# Designing a minibinder for a Cytophagales histidine kinase region

The target is the signal transduction histidine kinase internal region domain-containing protein from Cytophagales.

Target sequence: MAISFAFIVGGVYEVIYYLKLYRLALTDAEDLKKAKMQTELDALRQQVNPHFLFNSLNSLTALIGEDPQKAETFSEELSSVYRYLLRCNDATLVPLSAELDFLNSYYHLLKTRHGDSLILTANILSNGEERQLPPLTLQLLIENAVKHNIILPEQPLNINLYLDESNWLVVSNNIQRKSTRVLSNGVGLSNILTKYRMLGQPAPIIEDDGREFRVTLPLV

Starting binder: GKQYFEFPLYGGGVLIVPVDPEEDPETAENAKRVERVIKKYPSDPGSKFIMVFLAPFLAKVKEPLDMKLVIKLMSDIAEEVEESN

Modelled complex:
């Protein structure tokens, strides 16, 4: 009687013990899945500019009520921007032509917000130019220019793109300092500098003379 | 009458989108593409973009014309996903 009872109790205890281990393993596996999902979501949010996206979507819905034809055009340009963003996520280098085509669509979206107060001029004549640069470099430079400068009808922001004598790409803007301080140029530009160093290319040249902010990039 | 399209949301849940193909056949076609593509390729970055950002935004849209253009944008992204796979 006593020996048989001990085997039953031991067997029940062992089953309970294995059930606990199994549930702990399931919990750990589920925690790892959640962590992986969160990491993938964070990576997507860093690639997609959620603030720009939601502002653009809100602008789209406002345009529908104001001018349906402009809203349709805006939607097509927004689609072009995000197709490029998502397609080039894994690319190390893209042709300058691809970045310029993207920039045209991106500028059109910005122009809806800023009108004639934001002026982008690209004097690059080599449409067949297949030399390359890191993807989204032009977007980052334009975003920095827009972020750090006043843009008003009486104070237009002019952004110019051209090739210099050495066929380096120059992106420049007039300086119109905001009264609110705290520089954040370093984070975005540091990313570009790091990418060029890892490519083994000459470092981009950054110049600020108080009137003009200029970034000069080698093309690969 | 109306057809109902299911747009899975990232992390769970489903957005139900009613579209009348007789009144707006283009939007019904676009919604069908979105539904097919995000269910078939849920791990594609474009499908995640739709499920994380566009579908939740669509859920907040009140006006039918607003819905049409958002669904068109989703469909354009879905088309890119389909061509990449």
């Amino acid at each position: 009687m006593a020996i048989s009872f001990a085997f039953i109790v031991g067997g029940v205890y062992e089953v309970i013990y294995y059930l606990k281990l199994y549930r702990l393993a399931l919990t750990d596996a589920e925690d790892l899945k959640k962590a992986k999902m969160q990491t993938e979501l964070d990576a997507l949010r860093q690639q997609v500019n959620p603030h720009f996206l939601f502002n653009s979507l809100n602008s789209l819905t406002a345009l529908i009520g104001e001018d349906p034809q402009k809203a349709e055009t805006f939607s097509e340009e927004l689609s072009s921007v995000y197709r490029y963003l998502l397609r080039c996520n894994d690319a190390t280098l893209v042709p300058l032509s691809a970045e310029l085509d993207f920039l045209n669509s991106y500028y059109h979206l910005l122009k809806t917000r800023h009108g004639d107060s934001l002026i982008l001029t690209a004097n690059i004549l080599s449409n067949g130019e297949e030399r390359q640069l890191p993807p989204l470099t032009l977007q980052l430079l334009i975003e920095n220019a827009v972020k750090h400068n006043i843009i008003l009808p009486e104070q237009p922001l002019n952004i110019n793109l051209y090739l210099d004598e050495s066929n380096w790409l120059v992106v420049s803007n007039n300086i119109q300092r905001k009264s609110t301080r705290v520089l954040s140029n370093g984070v975005g530009l540091s990313n570009i500098l790091t990418k060029y160093r890892m490519l083994g290319q000459p470092a981009p040249i950054i110049e600020d003379d108080g009137r003009e902010f200029r970034v000069t990039l080698p093309l690969v | 009458g109306k057809q109902y399209f299911e747009f899975p949301l990232y992390g769970g849940g489903v957005l139900i989108v009613p579209v009348d193909p007789e009144e707006d056949p283009e939007t019904a076609e676009n919604a069908k593409r979105v539904e097919r593509v995000i269910k078939k390729y849920p791990s594609d970055p474009g499908s995640k973009f739709i499920m994380v950002f566009l579908a939740p935004f669509l859920a907040k849209v009140k006006e039918p014309l607003d819905m049409k253009l958002v669904i068109k944008l989703m469909s354009d992204i879905a088309e890119e996903v389909e061509e990449s796979n």

All structures here are computed, so every effect on binding is a prediction rather than a measurement.

## Helix 3 and the target's L78 and S79

The first mutant is L65->W/L73->M, both in binder helix 3, where L65 touches target I64 and L73 lies against target L78 and S79. Predicted binding is essentially unchanged, and the starting design remains the baseline, the best design so far. Both replacements keep those partners, although binder I77 loses target Y82. Other hydrophobic side chains seem acceptable here.

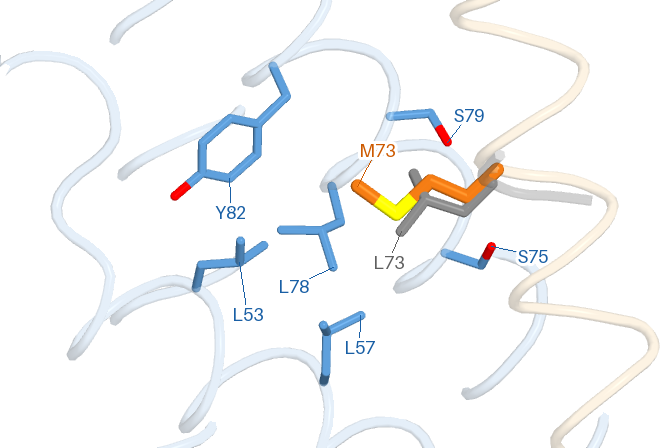
L73->M, with the old side chain gray, the new one orange, and target residues including L78, S79 and Y82 blue. The close-ups each come from a single predicted structure, whose polar contacts are dashed; only those that persist from model to model count as bonds in the text.

L73->E/E80->W changes the same leucine and removes the salt bridge from E80, also in helix 3, to target R87. The predicted loss is large. No reliable bound arrangement emerges; a charge beside target L78, the missing bridge, or both could be responsible.

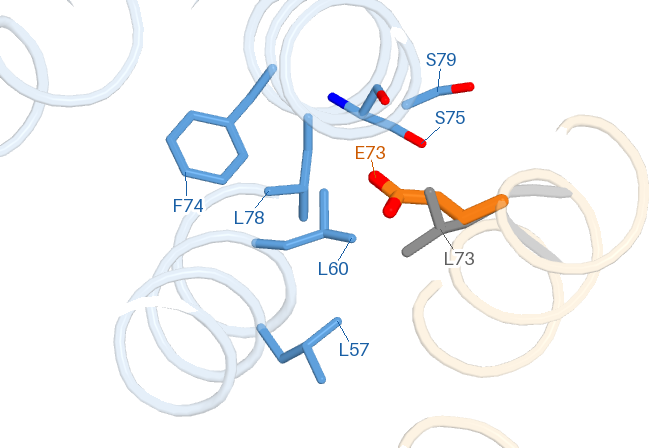
L73->E overlaid on the baseline pose, near target L57, L78 and S79.

## Helix 2 and its neighbors across the hydrophobic face

In binder helix 2, P45->L/V52->M replaces a proline that grazes target L44 and L86 and a valine resting on target L41 and L44. A large predicted loss follows. Binder L45 engages target L44, L86 and N89, and M52 keeps the valine's partners, but binder L54 and F57 lose target L57 and T61, respectively. The added bulk may shift the helix.

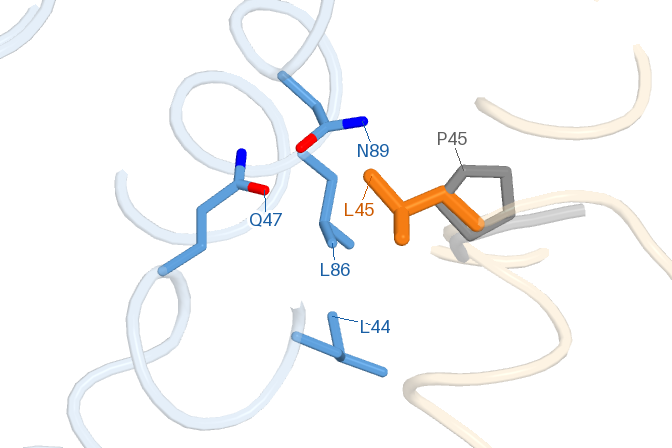
P45->L beside target L44, Q47, L86 and N89.

Y10->V/F49->Y alters a loop tyrosine touching target M37 and L41, and a helix 2 phenylalanine nestled among target V48, L53, Y82 and L86. The result is a large predicted loss, with the binder's placement uncertain. Valine may lack the reach, and the new hydroxyl may suit the largely nonpolar pocket poorly.

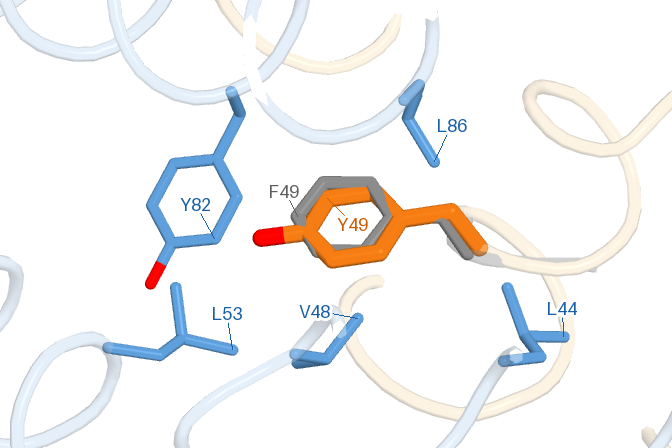
F49->Y among target V48, L53, Y82 and L86.

F57->Y/I77->W enlarges a residue in each contacting helix: F57 meets target F54, L57 and T61, while I77 meets target Y82 and R83. This too gives a large predicted loss. Without a dependable model of the complex, crowding or a buried hydroxyl is only a guess.

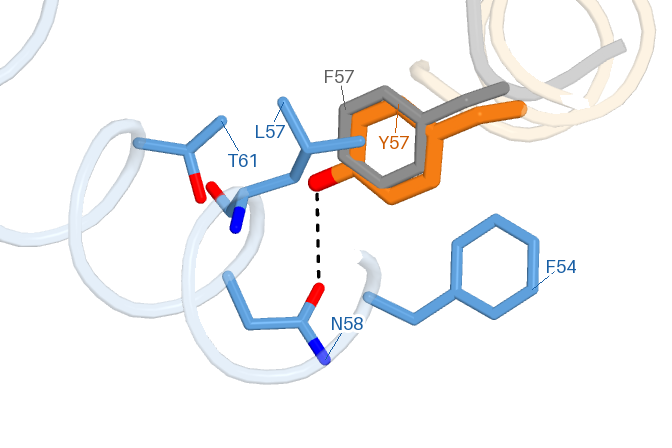
F57->Y with target F54, L57, N58 and T61.

Y10->N/L69->A shrinks the tyrosine beside target M37 and L41 and the helix 3 leucine covering target L60, I64 and A71. Predicted binding suffers a large loss, and the complex is poorly defined. Both mutations remove nonpolar surface, which plausibly leaves these target patches uncovered.

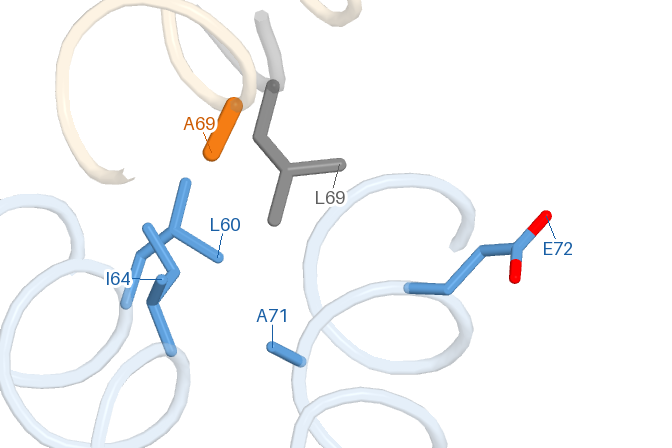
L69->A facing target L60, I64, A71 and E72.

L54->W/L73->Y puts rings in place of leucines: L54 of helix 2 contacts target L57, and L73 contacts target L78 and S79. The pair brings a large predicted loss and no trustworthy docking. Either rigid ring may be too bulky, whereas flexible methionine is accommodated at 73.

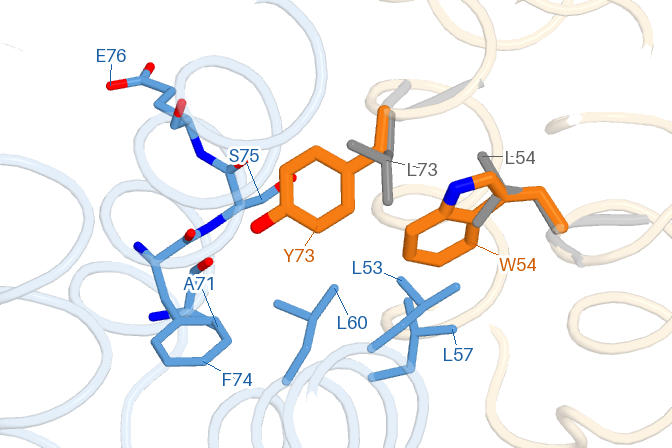
L54->W/L73->Y superimposed on the baseline pose, with target L53, L57, L60 and S75.

## The start of helix 2 and the charged contacts

S43->K/P45->M changes a loop serine with no lasting target contact and the proline that brushes target L44 and L86. This is a predicted gain, and both mutations enter the baseline. M45 now rests against both leucines, while K43 finds no steady partner. Binder E80 and E83 gain salt bridges to target R83, though binder F57 loses target F54. Better coverage of the leucines is a plausible cause, but neither mutation is tested alone.

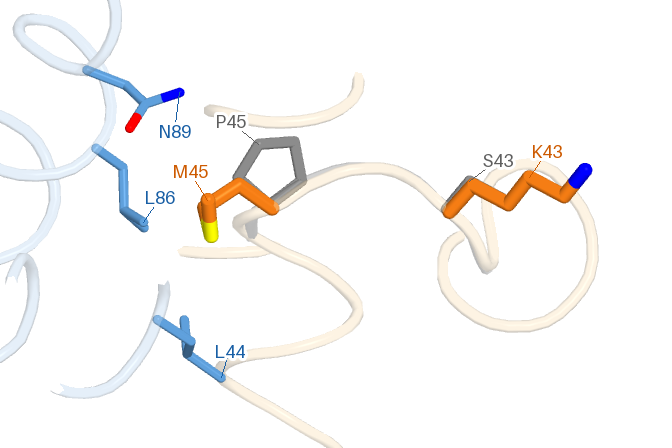
S43->K/P45->M with target L44, L86 and N89.

K48->I/E80->K removes a helix 2 lysine paired with target E40 and reverses the charge of the glutamate paired with target R83 and R87. The predicted loss is large, leaving no credible binding geometry. Lysine facing arginines should be repelled, and isoleucine cannot replace a salt bridge.

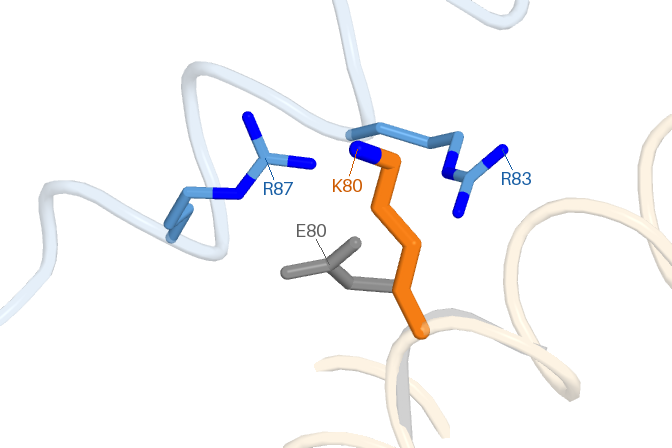
E80->K placed on the baseline pose beside target R83 and R87.

In helix 3, L73->H/E83->D changes the leucine against target L78 and S79 and shortens the glutamate bridging to target R83. Again there is a large predicted loss, and the new contacts cannot be trusted. Histidine may be too polar or rigid, and aspartate may fall short of the arginine.

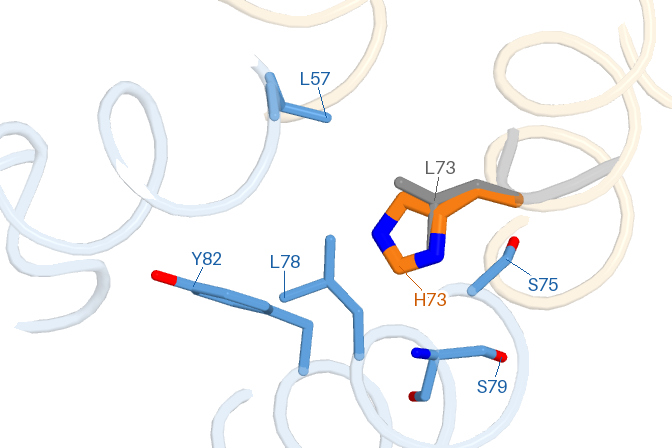
L73->H overlaid on the baseline pose, near target L78, S79 and Y82.

Next is Y10->V/E80->Y. In this baseline, Y10 touches target M37 and L41 and hydrogen-bonds to target E40, while E80 pairs with target R83 and R87. The mutant shows a large predicted loss. V10 has no steady partner, and Y80 lies against the arginines without balancing their charge. Binder E83 also loses its bridge, although binder F53 picks up target R45. Lost loop contact and lost charge pairing may both contribute.

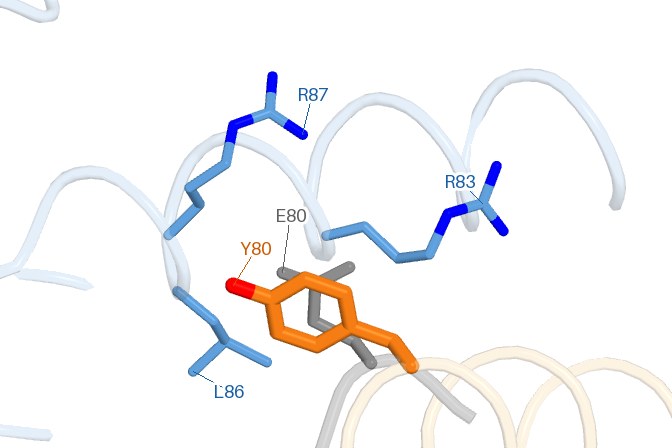
E80->Y against target R83, L86 and R87.

## Along helix 2

F57->E/L65->I replaces the ring touching target L57 and T61 and reshapes the leucine beside target I64. A large predicted loss results, with no settled placement. A carboxylate against target L57 seems the likelier problem, since position 65 accepts even tryptophan in the first mutant.

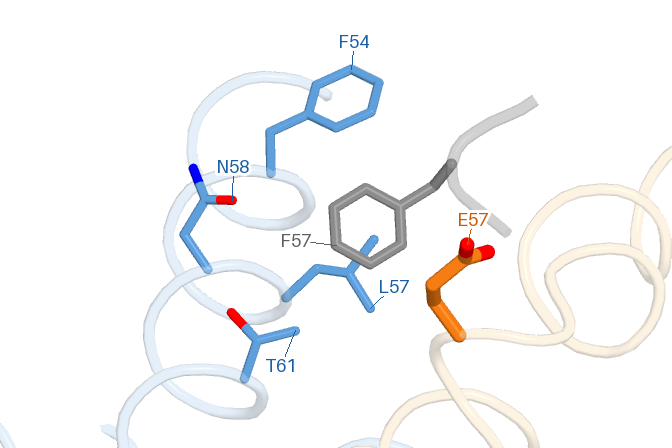
F57->E laid onto the baseline pose, with target F54, L57 and T61.

M45->K/A55->L exchanges the methionine on target L44 and L86 and enlarges a helix 2 alanine that lacks a steady target contact. This yields a predicted loss, though a less severe one. K45 trades the leucines for a salt bridge to target D90, L55 stays unengaged, and binder F53 gains target R45. The bridge may not repay the lost hydrophobic contact.

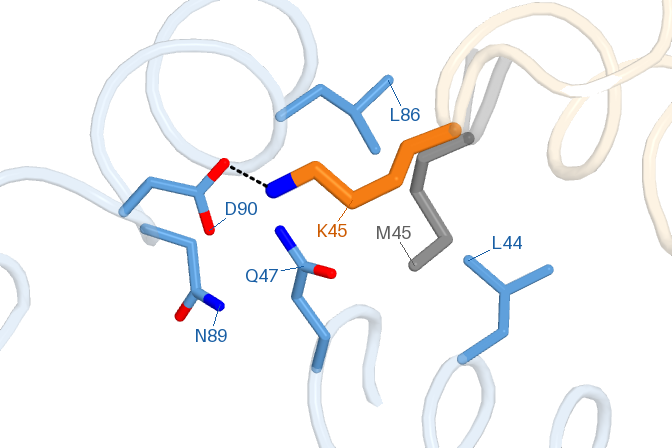
M45->K near target L44, L86 and D90.

F53->V/L65->Y trims a helix 2 ring surrounded by target L44, V48, P50, L53 and F54, and changes the leucine on target I64. The predicted loss is large and the bound orientation unclear. Valine probably cannot fill the ring's space, although Y65 may contribute.

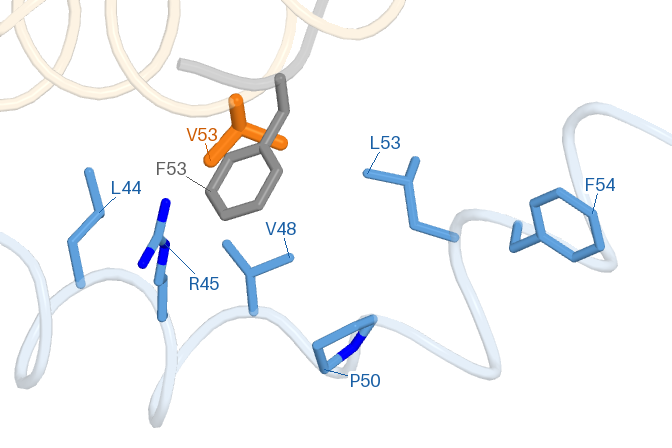
F53->V amid target L44, V48, P50, L53 and F54.

## Position 69 and the patch around target I64

K48->E/L69->Y reverses the charge paired with target E40 and enlarges the leucine on target L60, I64 and A71. The outcome is a predicted gain, and this mutant becomes the baseline. Y69 keeps those partners and reaches target S75. E48 gives up the bridge and only skims target L44, while binder M45 adds target Q47 and N89. Broader packing may outweigh the lost charge pair.

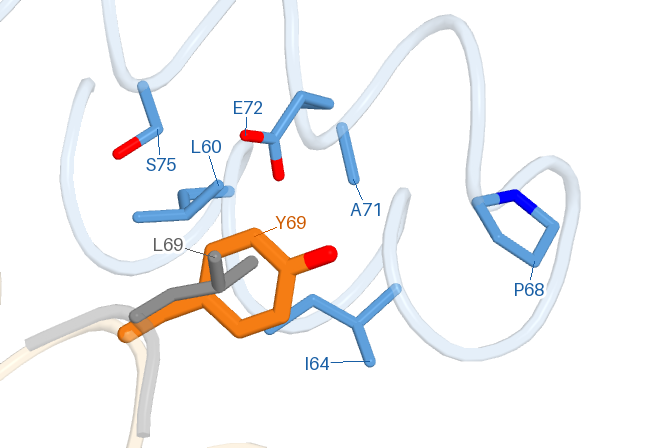
L69->Y with target L60, I64, A71 and S75.

E63->N/Y69->L alters a loop glutamate with no steady target partner and restores leucine where tyrosine covers target L60, I64, A71 and S75. It produces a large predicted loss, without a convincing complex. Earlier baselines dock with leucine here, so lost ring contacts alone do not explain this; binder N63 or E48 may matter.

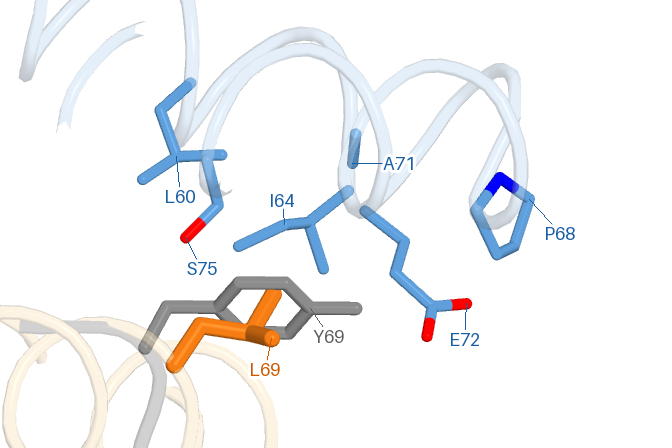
Y69->L beside target L60, I64, A71 and S75.

M51->R/Y69->L pairs the same reversion with a change at a helix 2 methionine that makes no lasting target contact. Once more, the predicted loss is large. L69 holds only target L60 and I64, and R51 finds no stable partner. Binder M45 loses target Q47, and binder E80 and E83 lose their bridges to target R87 and R83, respectively. Together the reversions suggest that tyrosine matters in this background, though neither isolates it.

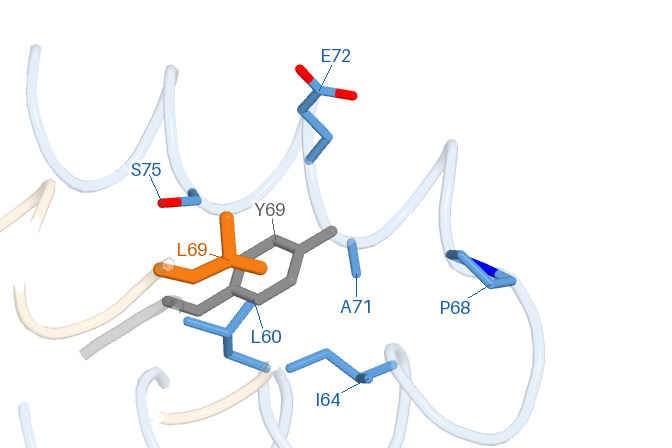
Y69->L with target L60, I64, P68, A71, E72 and S75.

## The interface as a whole

The best design overall carries S43->K/P45->M/K48->E/L69->Y, a predicted gain over the start with a confidently modeled interface.

Final binder: GKQYFEFPLYGGGVLIVPVDPEEDPETAENAKRVERVIKKYPKDMGSEFIMVFLAPFLAKVKEPLDMKYVIKLMSDIAEEVEESN

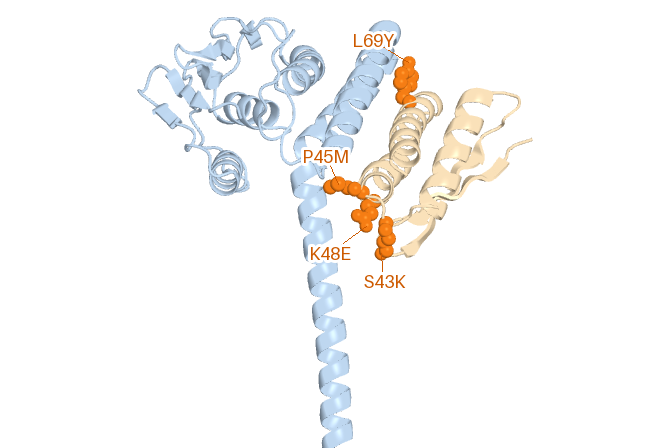
The final complex, with the target pale blue, the binder pale orange, and side chains that differ from the start as orange spheres.

The predictions favor a broad hydrophobic binder face with acidic residues at one edge. On helix 2, that means phenylalanines at 49, 53 and 57, valine at 52, and methionine at 45 reaching target L44 and L86, supported by loop Y10 against target L41. On helix 3, they favor tyrosine at 69, leucine or methionine at 73, isoleucine at 77, and glutamates at 80 and 83 facing the target's R83 and R87 patch. The salt bridge from binder position 48 appears dispensable.

Because the mutations come in pairs, these preferences remain inferences. The predictions argue against shrinking binder Y10, F53 or Y69, placing charged or polar groups at 45, 49, 57 or 73, forcing a ring into 73, or giving up the negative charge at 80.